# Side-chain swaps in a nanobody designed against BglJ

The target is the DNA-binding transcriptional activator BglJ, and the sequence used may cover only one domain. The binder is a 121-residue nanobody.

Target sequence: MENRIAKGNVALIEKCVMSSIGMKSLFDAFPDCQYKLHIFPTQSAFQKAMLSTPFSVVIFSLSAMREDRRMGLAYLAELAVNFPRVRRLVIADDDAEARLIDSLSPSPLDGVLSKASSLAQFAGKALFIIEQ

Starting nanobody: QVQLQESGGGVVGPGGSLRLACAFSGRIFNNFAIAWFRQTPGEERDFVAAIMLGMPVTSYGDFVEGRFTITRDNAKNTVNLQMNFLKPEDTADYYCAAKDFRDYDSGYSYWGQGTQVTVSS

The site on BglJ comprises the helical residues Q47, K48, M50, L51, S52, V81 and N82, and the loop residues T53, P54, F55, S56, F83, P84 and R85. Numbering is sequential along each chain and follows no antibody scheme.

All structures and binding changes described here come from computation, not experiment. Each step makes one or two swaps in the parent, the best nanobody up to that point, and is compared with it.

## Step 1: S to L at position 106

Swapping S to L at position 106, in CDR3, is expected to help binding. Both side chains rest against target P54, but leucine offers the proline ring more nonpolar surface, a likely source of the gain. Binder F47 also picks up a contact with target S52, and binder S59 with target K48. This variant becomes the parent.

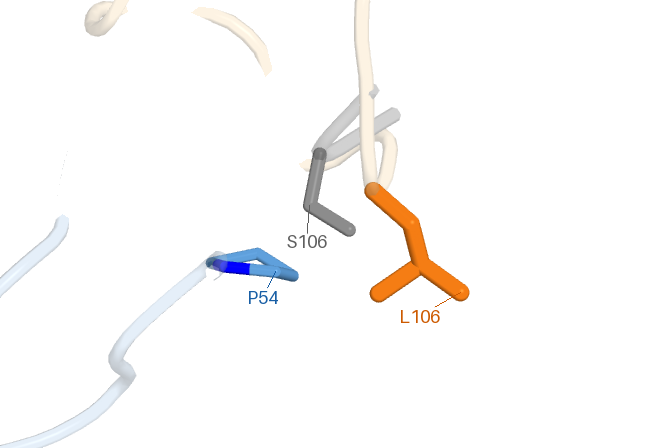
S to L at position 106 beside target P54, with the old side chain in gray, the new one in orange and target residues in blue. Dashes in these pictures mark polar contacts in a single prediction; a bond that most other predictions lack is treated as absent in the text.

## Step 2: R to V at position 102 and Y to F at position 104

With R to V at position 102 and Y to F at position 104, both in CDR3, predicted binding is greatly reduced. In the parent, R102 lies against target P84 and hydrogen-bonds through its backbone to target R85, which Y104 also contacts. The variant cannot be placed reliably on the target, and neither swap can be singled out. Both are dropped.

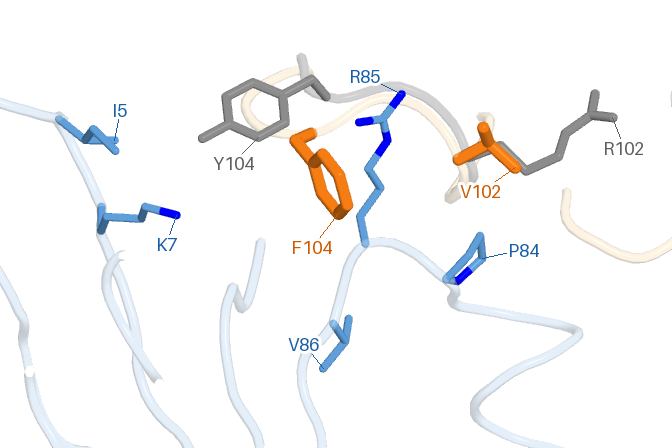
R to V at position 102 and Y to F at position 104, overlaid on the parent's pose near target P84 and R85.

## Step 3: F to S at position 29 and Y to E at position 104

The modelled interaction gets stronger with F to S at position 29 (CDR1) and Y to E at position 104 (CDR3). Neither residue at 29 makes lasting contact with the target. E104 keeps the tyrosine's contact with target R85 and adds a salt bridge to it. That charge pairing may contribute, but the two swaps share the result, and both are carried forward.

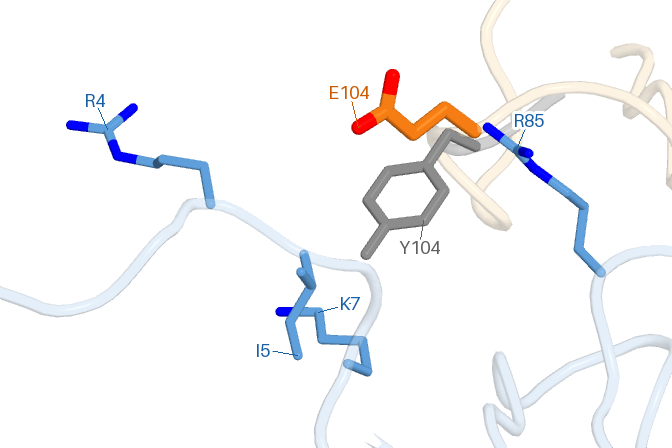
Y to E at position 104, with target R4, I5, K7 and R85.

## Step 4: Y to L at position 108

Changing Y to L at position 108, in CDR3, is expected to hurt considerably. The parent's tyrosine hydrogen-bonds to the backbone of target L51, a bond that a leucine side chain cannot form. No dependable binding geometry emerges for the variant, and Y108 stays.

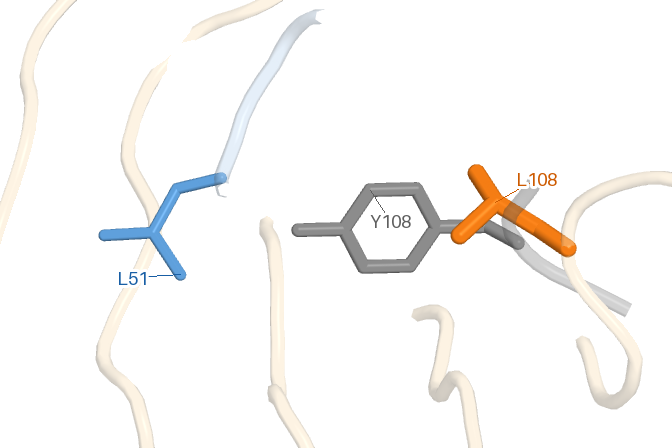
Y to L at position 108, overlaid on the parent's pose beside target L51.

## Step 5: L to W at position 106

Predicted binding is essentially unchanged by L to W at position 106. Leucine contacts target P54 and R85, whereas the larger tryptophan spreads across target M50, T53, P54 and V86. Binder K99 also gains a hydrogen bond to the backbone of target L51. There appears to be room for a large ring, but the wider contact brings no evident advantage, so leucine remains.

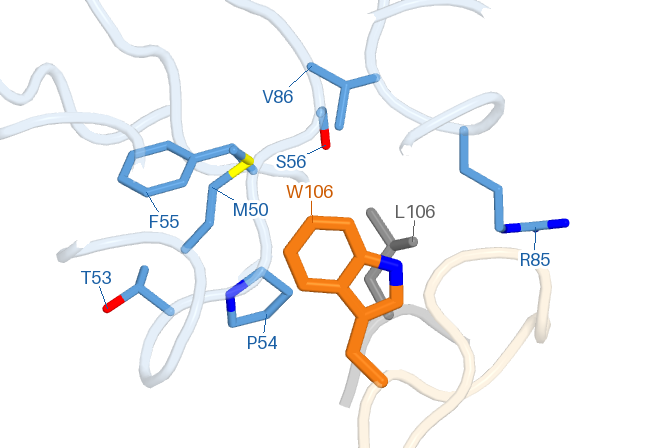
L to W at position 106, with target M50, T53, P54, R85 and V86.

## Step 6: R to L at position 102 and L to I at position 106

The pairing of R to L at position 102 with L to I at position 106 is far inferior by the score. L102 keeps the contact with target P84 and forms a backbone hydrogen bond to target R85. I106 still meets target P54 but no longer R85, and binder M52 loses target M50. These modest shifts hardly account for so large a drop. Neither swap is kept.

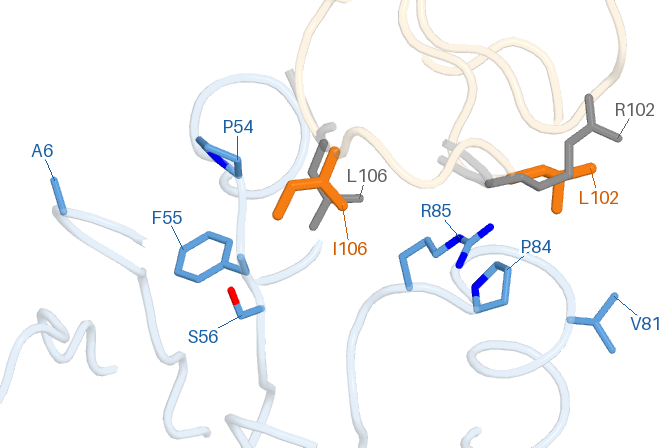
R to L at position 102 and L to I at position 106, near target P54, P84 and R85.

## Step 7: A to L at position 33 and M to I at position 52

After A to L at position 33 (CDR1) and M to I at position 52 (CDR2), the modelled interaction gets much weaker. In the parent, A33 grazes target L51, while M52 fits against target M50, L51 and F83. The variant's placement is uncertain. Added bulk at 33 or a branched chain replacing the flexible methionine could each disturb this nonpolar patch. The parent stands.

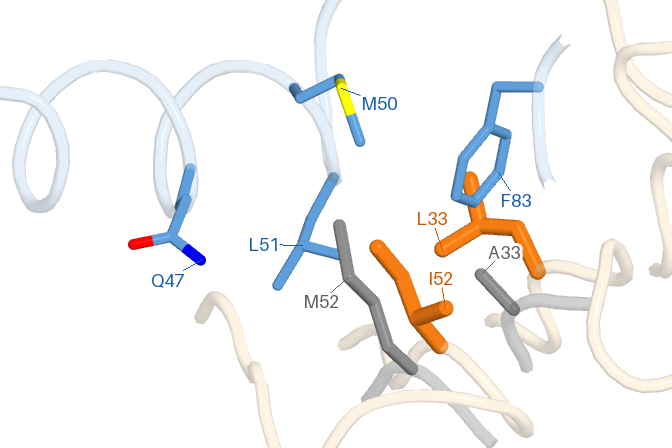
A to L at position 33 and M to I at position 52, with target Q47, M50, L51 and F83.

## Step 8: Y to S at position 108

Swapping Y to S at position 108 leaves predicted binding sharply reduced, with no trustworthy model of the complex. Serine has a hydroxyl, but it is probably too short to reach the backbone of target L51 as tyrosine does. The swap is discarded.

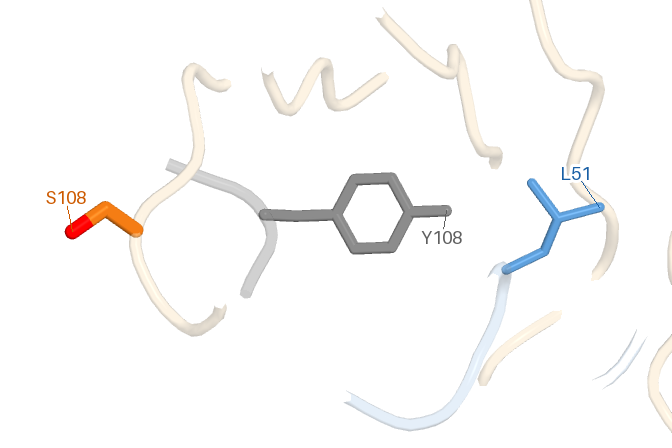
Y to S at position 108, overlaid on the parent's pose beside target L51.

## Step 9: A to P at position 33

A to P at position 33 is expected to hurt severely. Alanine makes only a glancing contact with target L51, yet the proline variant has no reliable bound position. Proline restricts the backbone and removes its amide hydrogen, so it may distort the end of CDR1. Alanine is retained.

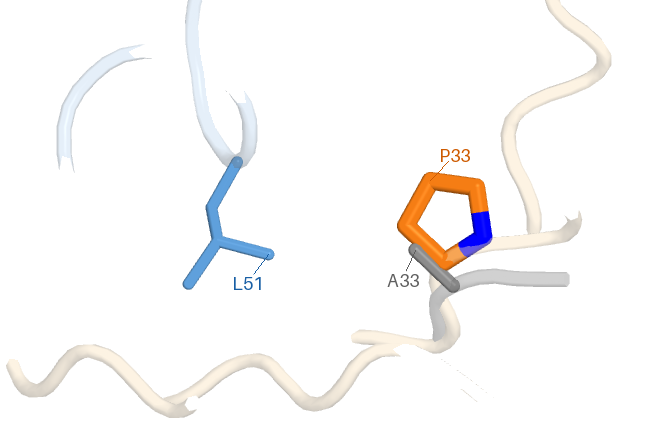
A to P at position 33, beside target L51.

## Step 10: F to K at position 101 and Y to F at position 108

Two CDR3 swaps, F to K at position 101 and Y to F at position 108, give a design far inferior by the score. The first puts a charge where an aromatic ring meets target F83. The second removes the hydroxyl that bonds to the backbone of target L51. Either could matter, and the variant's position is too uncertain to read new contacts. Both are set aside.

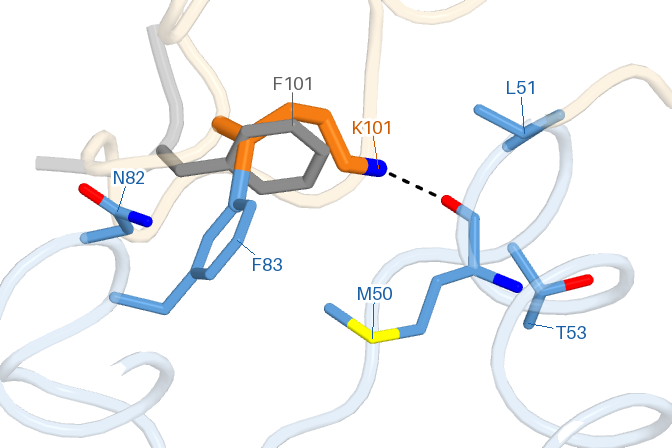
F to K at position 101, with target M50, L51, T53, N82 and F83.

## Step 11: M to Q at position 55

Predicted binding is improved by M to Q at position 55, in CDR2. Methionine leans on target F83, while glutamine only brushes target N82 and F83, and binder M52 gains a contact with target Q47. A polar side chain may suit this edge of the interface, or it may let M52 settle better; the contacts do not decide the matter. Q55 joins the parent.

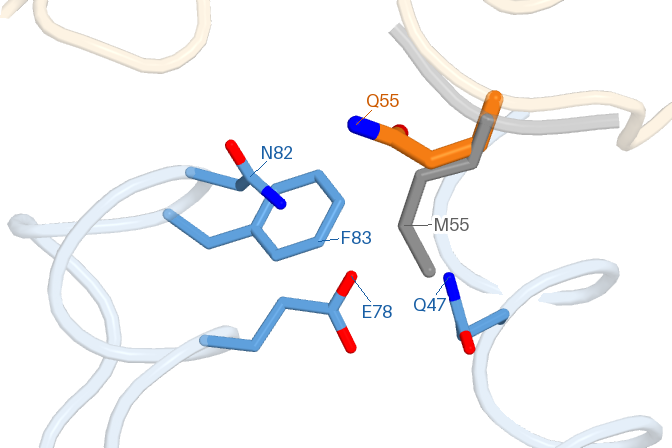
M to Q at position 55, with target Q47, E78, N82 and F83.

## Step 12: N to D at position 30 and D to N at position 100

The modelled interaction stays about as strong with N to D at position 30 (CDR1) and D to N at position 100 (CDR3). Neither position holds a contact with the target before or after. Binder Q55 settles against target F83, and binder R102 bonds to the backbone of target V81. Meanwhile, binder N31 loses its bond to the backbone of target N82, and binder M52 loses target Q47. These shifts may offset one another, and the parent is kept.

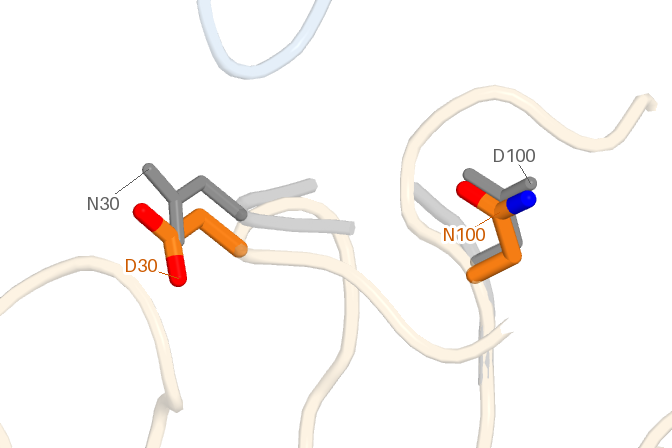
N to D at position 30 and D to N at position 100, with no target residue near enough to draw.

## Step 13: G to L at position 107

G to L at position 107, in CDR3, is expected to make little difference. Glycine has no stable contact with the target, while leucine reaches target P54. Binder L106 already meets that proline, so a second leucine may have little to add. Glycine stays.

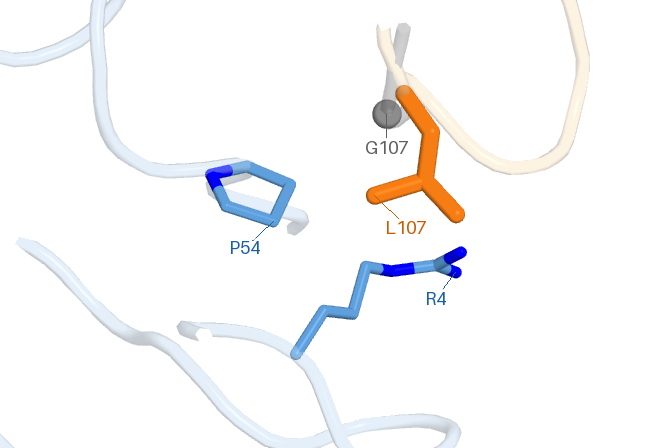
G to L at position 107, with target R4 and P54.

## Step 14: M to L at position 52 and R to S at position 102

Predicted binding is reduced by M to L at position 52 together with R to S at position 102. L52 keeps target L51 and F83 but loses Q47 and M50. S102 gives up target P84 and makes a backbone hydrogen bond to target R85. Binder N31 gains contact with target N82, binder F101 with target L51, and binder S59 bonds to the backbone of target K48. These additions apparently fail to offset the shorter reach of the new side chains, and neither swap is adopted.

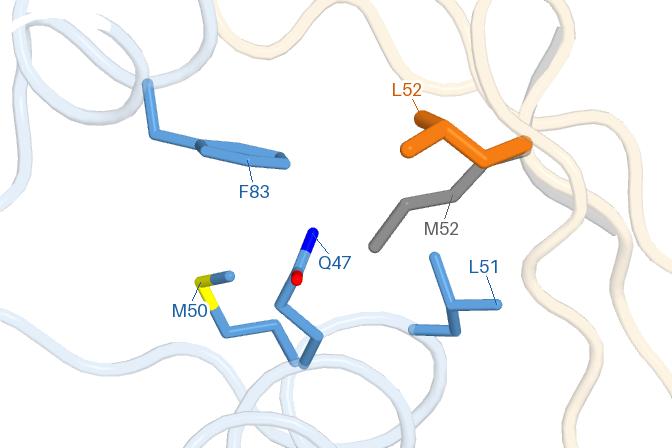
M to L at position 52, with target Q47, M50, L51 and F83.

## Step 15: E to R at position 104 and G to R at position 107

With E to R at position 104 and G to R at position 107, the design is about level with the parent by the score. In this parent, E104 only skims target R85, and R104 brings a like charge close to it. R107 lightly meets target P54, which glycine does not, and binder M52 loses target Q47. Tolerance of the charge reversal suggests that the salt bridge of step 3 is not essential, although R107 could mask a cost. The parent is retained.

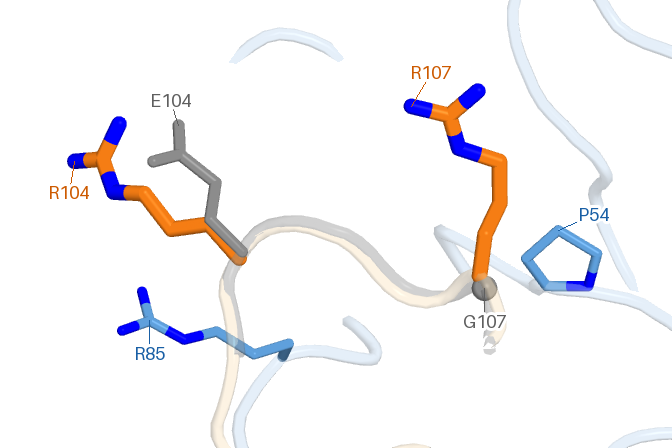
E to R at position 104 and G to R at position 107, with target P54 and R85.

## Step 16: Y to F at position 108

On its own, Y to F at position 108 makes the modelled interaction much weaker. Tyrosine both lies against target L51 and bonds to its backbone, whereas phenylalanine makes only a faint contact. Binder F47 also loses target L51, though binder V57 gains it and binder Q55 forms a hydrogen bond with target E78. Since only a hydroxyl is removed, this is the clearest sign that its bond anchors the interface. Y108 remains.

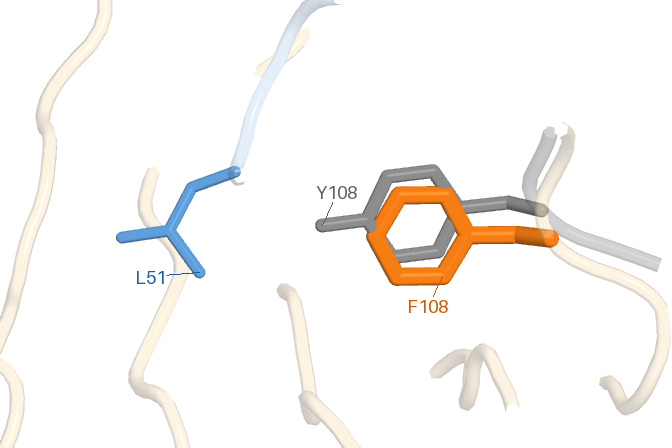
Y to F at position 108, beside target L51.

## Step 17: D to N at position 105

Predicted binding is about the same after D to N at position 105, in CDR3. Neither side chain engages the target consistently, which probably explains why removing the charge matters little. The swap is not carried forward.

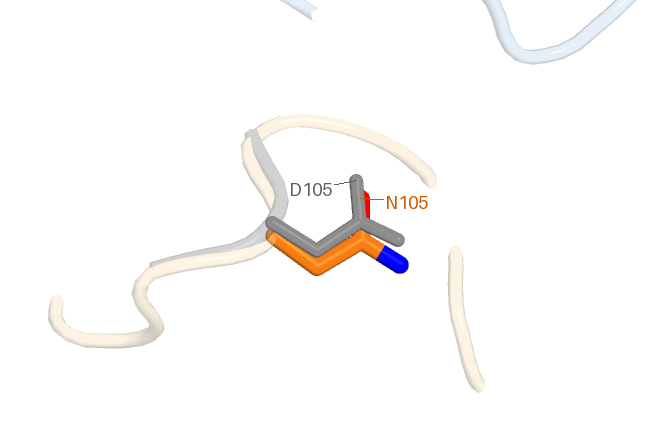
D to N at position 105, with no target residue near enough to draw.

## The resulting design

The best design is the one from step 11. It carries F to S at position 29, M to Q at position 55, Y to E at position 104 and S to L at position 106. It is far superior to the start by the score, although confidence in its predicted interface is only moderate.

Final nanobody: QVQLQESGGGVVGPGGSLRLACAFSGRISNNFAIAWFRQTPGEERDFVAAIMLGQPVTSYGDFVEGRFTITRDNAKNTVNLQMNFLKPEDTADYYCAAKDFRDEDLGYSYWGQGTQVTVSS

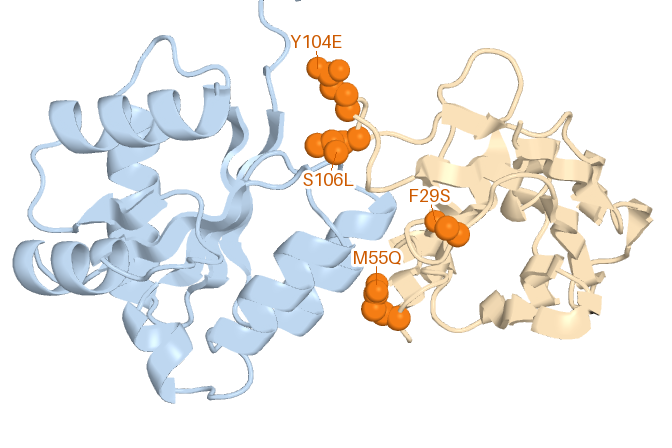
The final complex, with the target in pale blue, the nanobody in pale orange and side chains that differ from the start as orange spheres.

## What the predictions favor at this site

The predictions favor a largely nonpolar surface around target M50, L51 and F83. Binder F47, A50, M52, S59 and Y108 surround L51, V57 meets target Q47 and K48, and F101 meets F83. Binder N31, K99 and Y108 add hydrogen bonds to the target backbone at N82, M50 and L51, respectively.

The firmest preference is for tyrosine at binder position 108, which apparently supplies both reach and a hydroxyl; leucine, serine and phenylalanine all fare far worse. Position 106 favors leucine over serine against target P54, with tryptophan tolerated. Position 55 favors glutamine over methionine.

Proline at binder position 33 is best avoided. Keeping A33, M52, F101 and R102 is the cautious choice, although replacements for the last three appear only in paired swaps. Charge at position 104 seems negotiable, and the predictions show little reward for extra contact from position 107 or for the charge changes tried at positions 30, 100 and 105.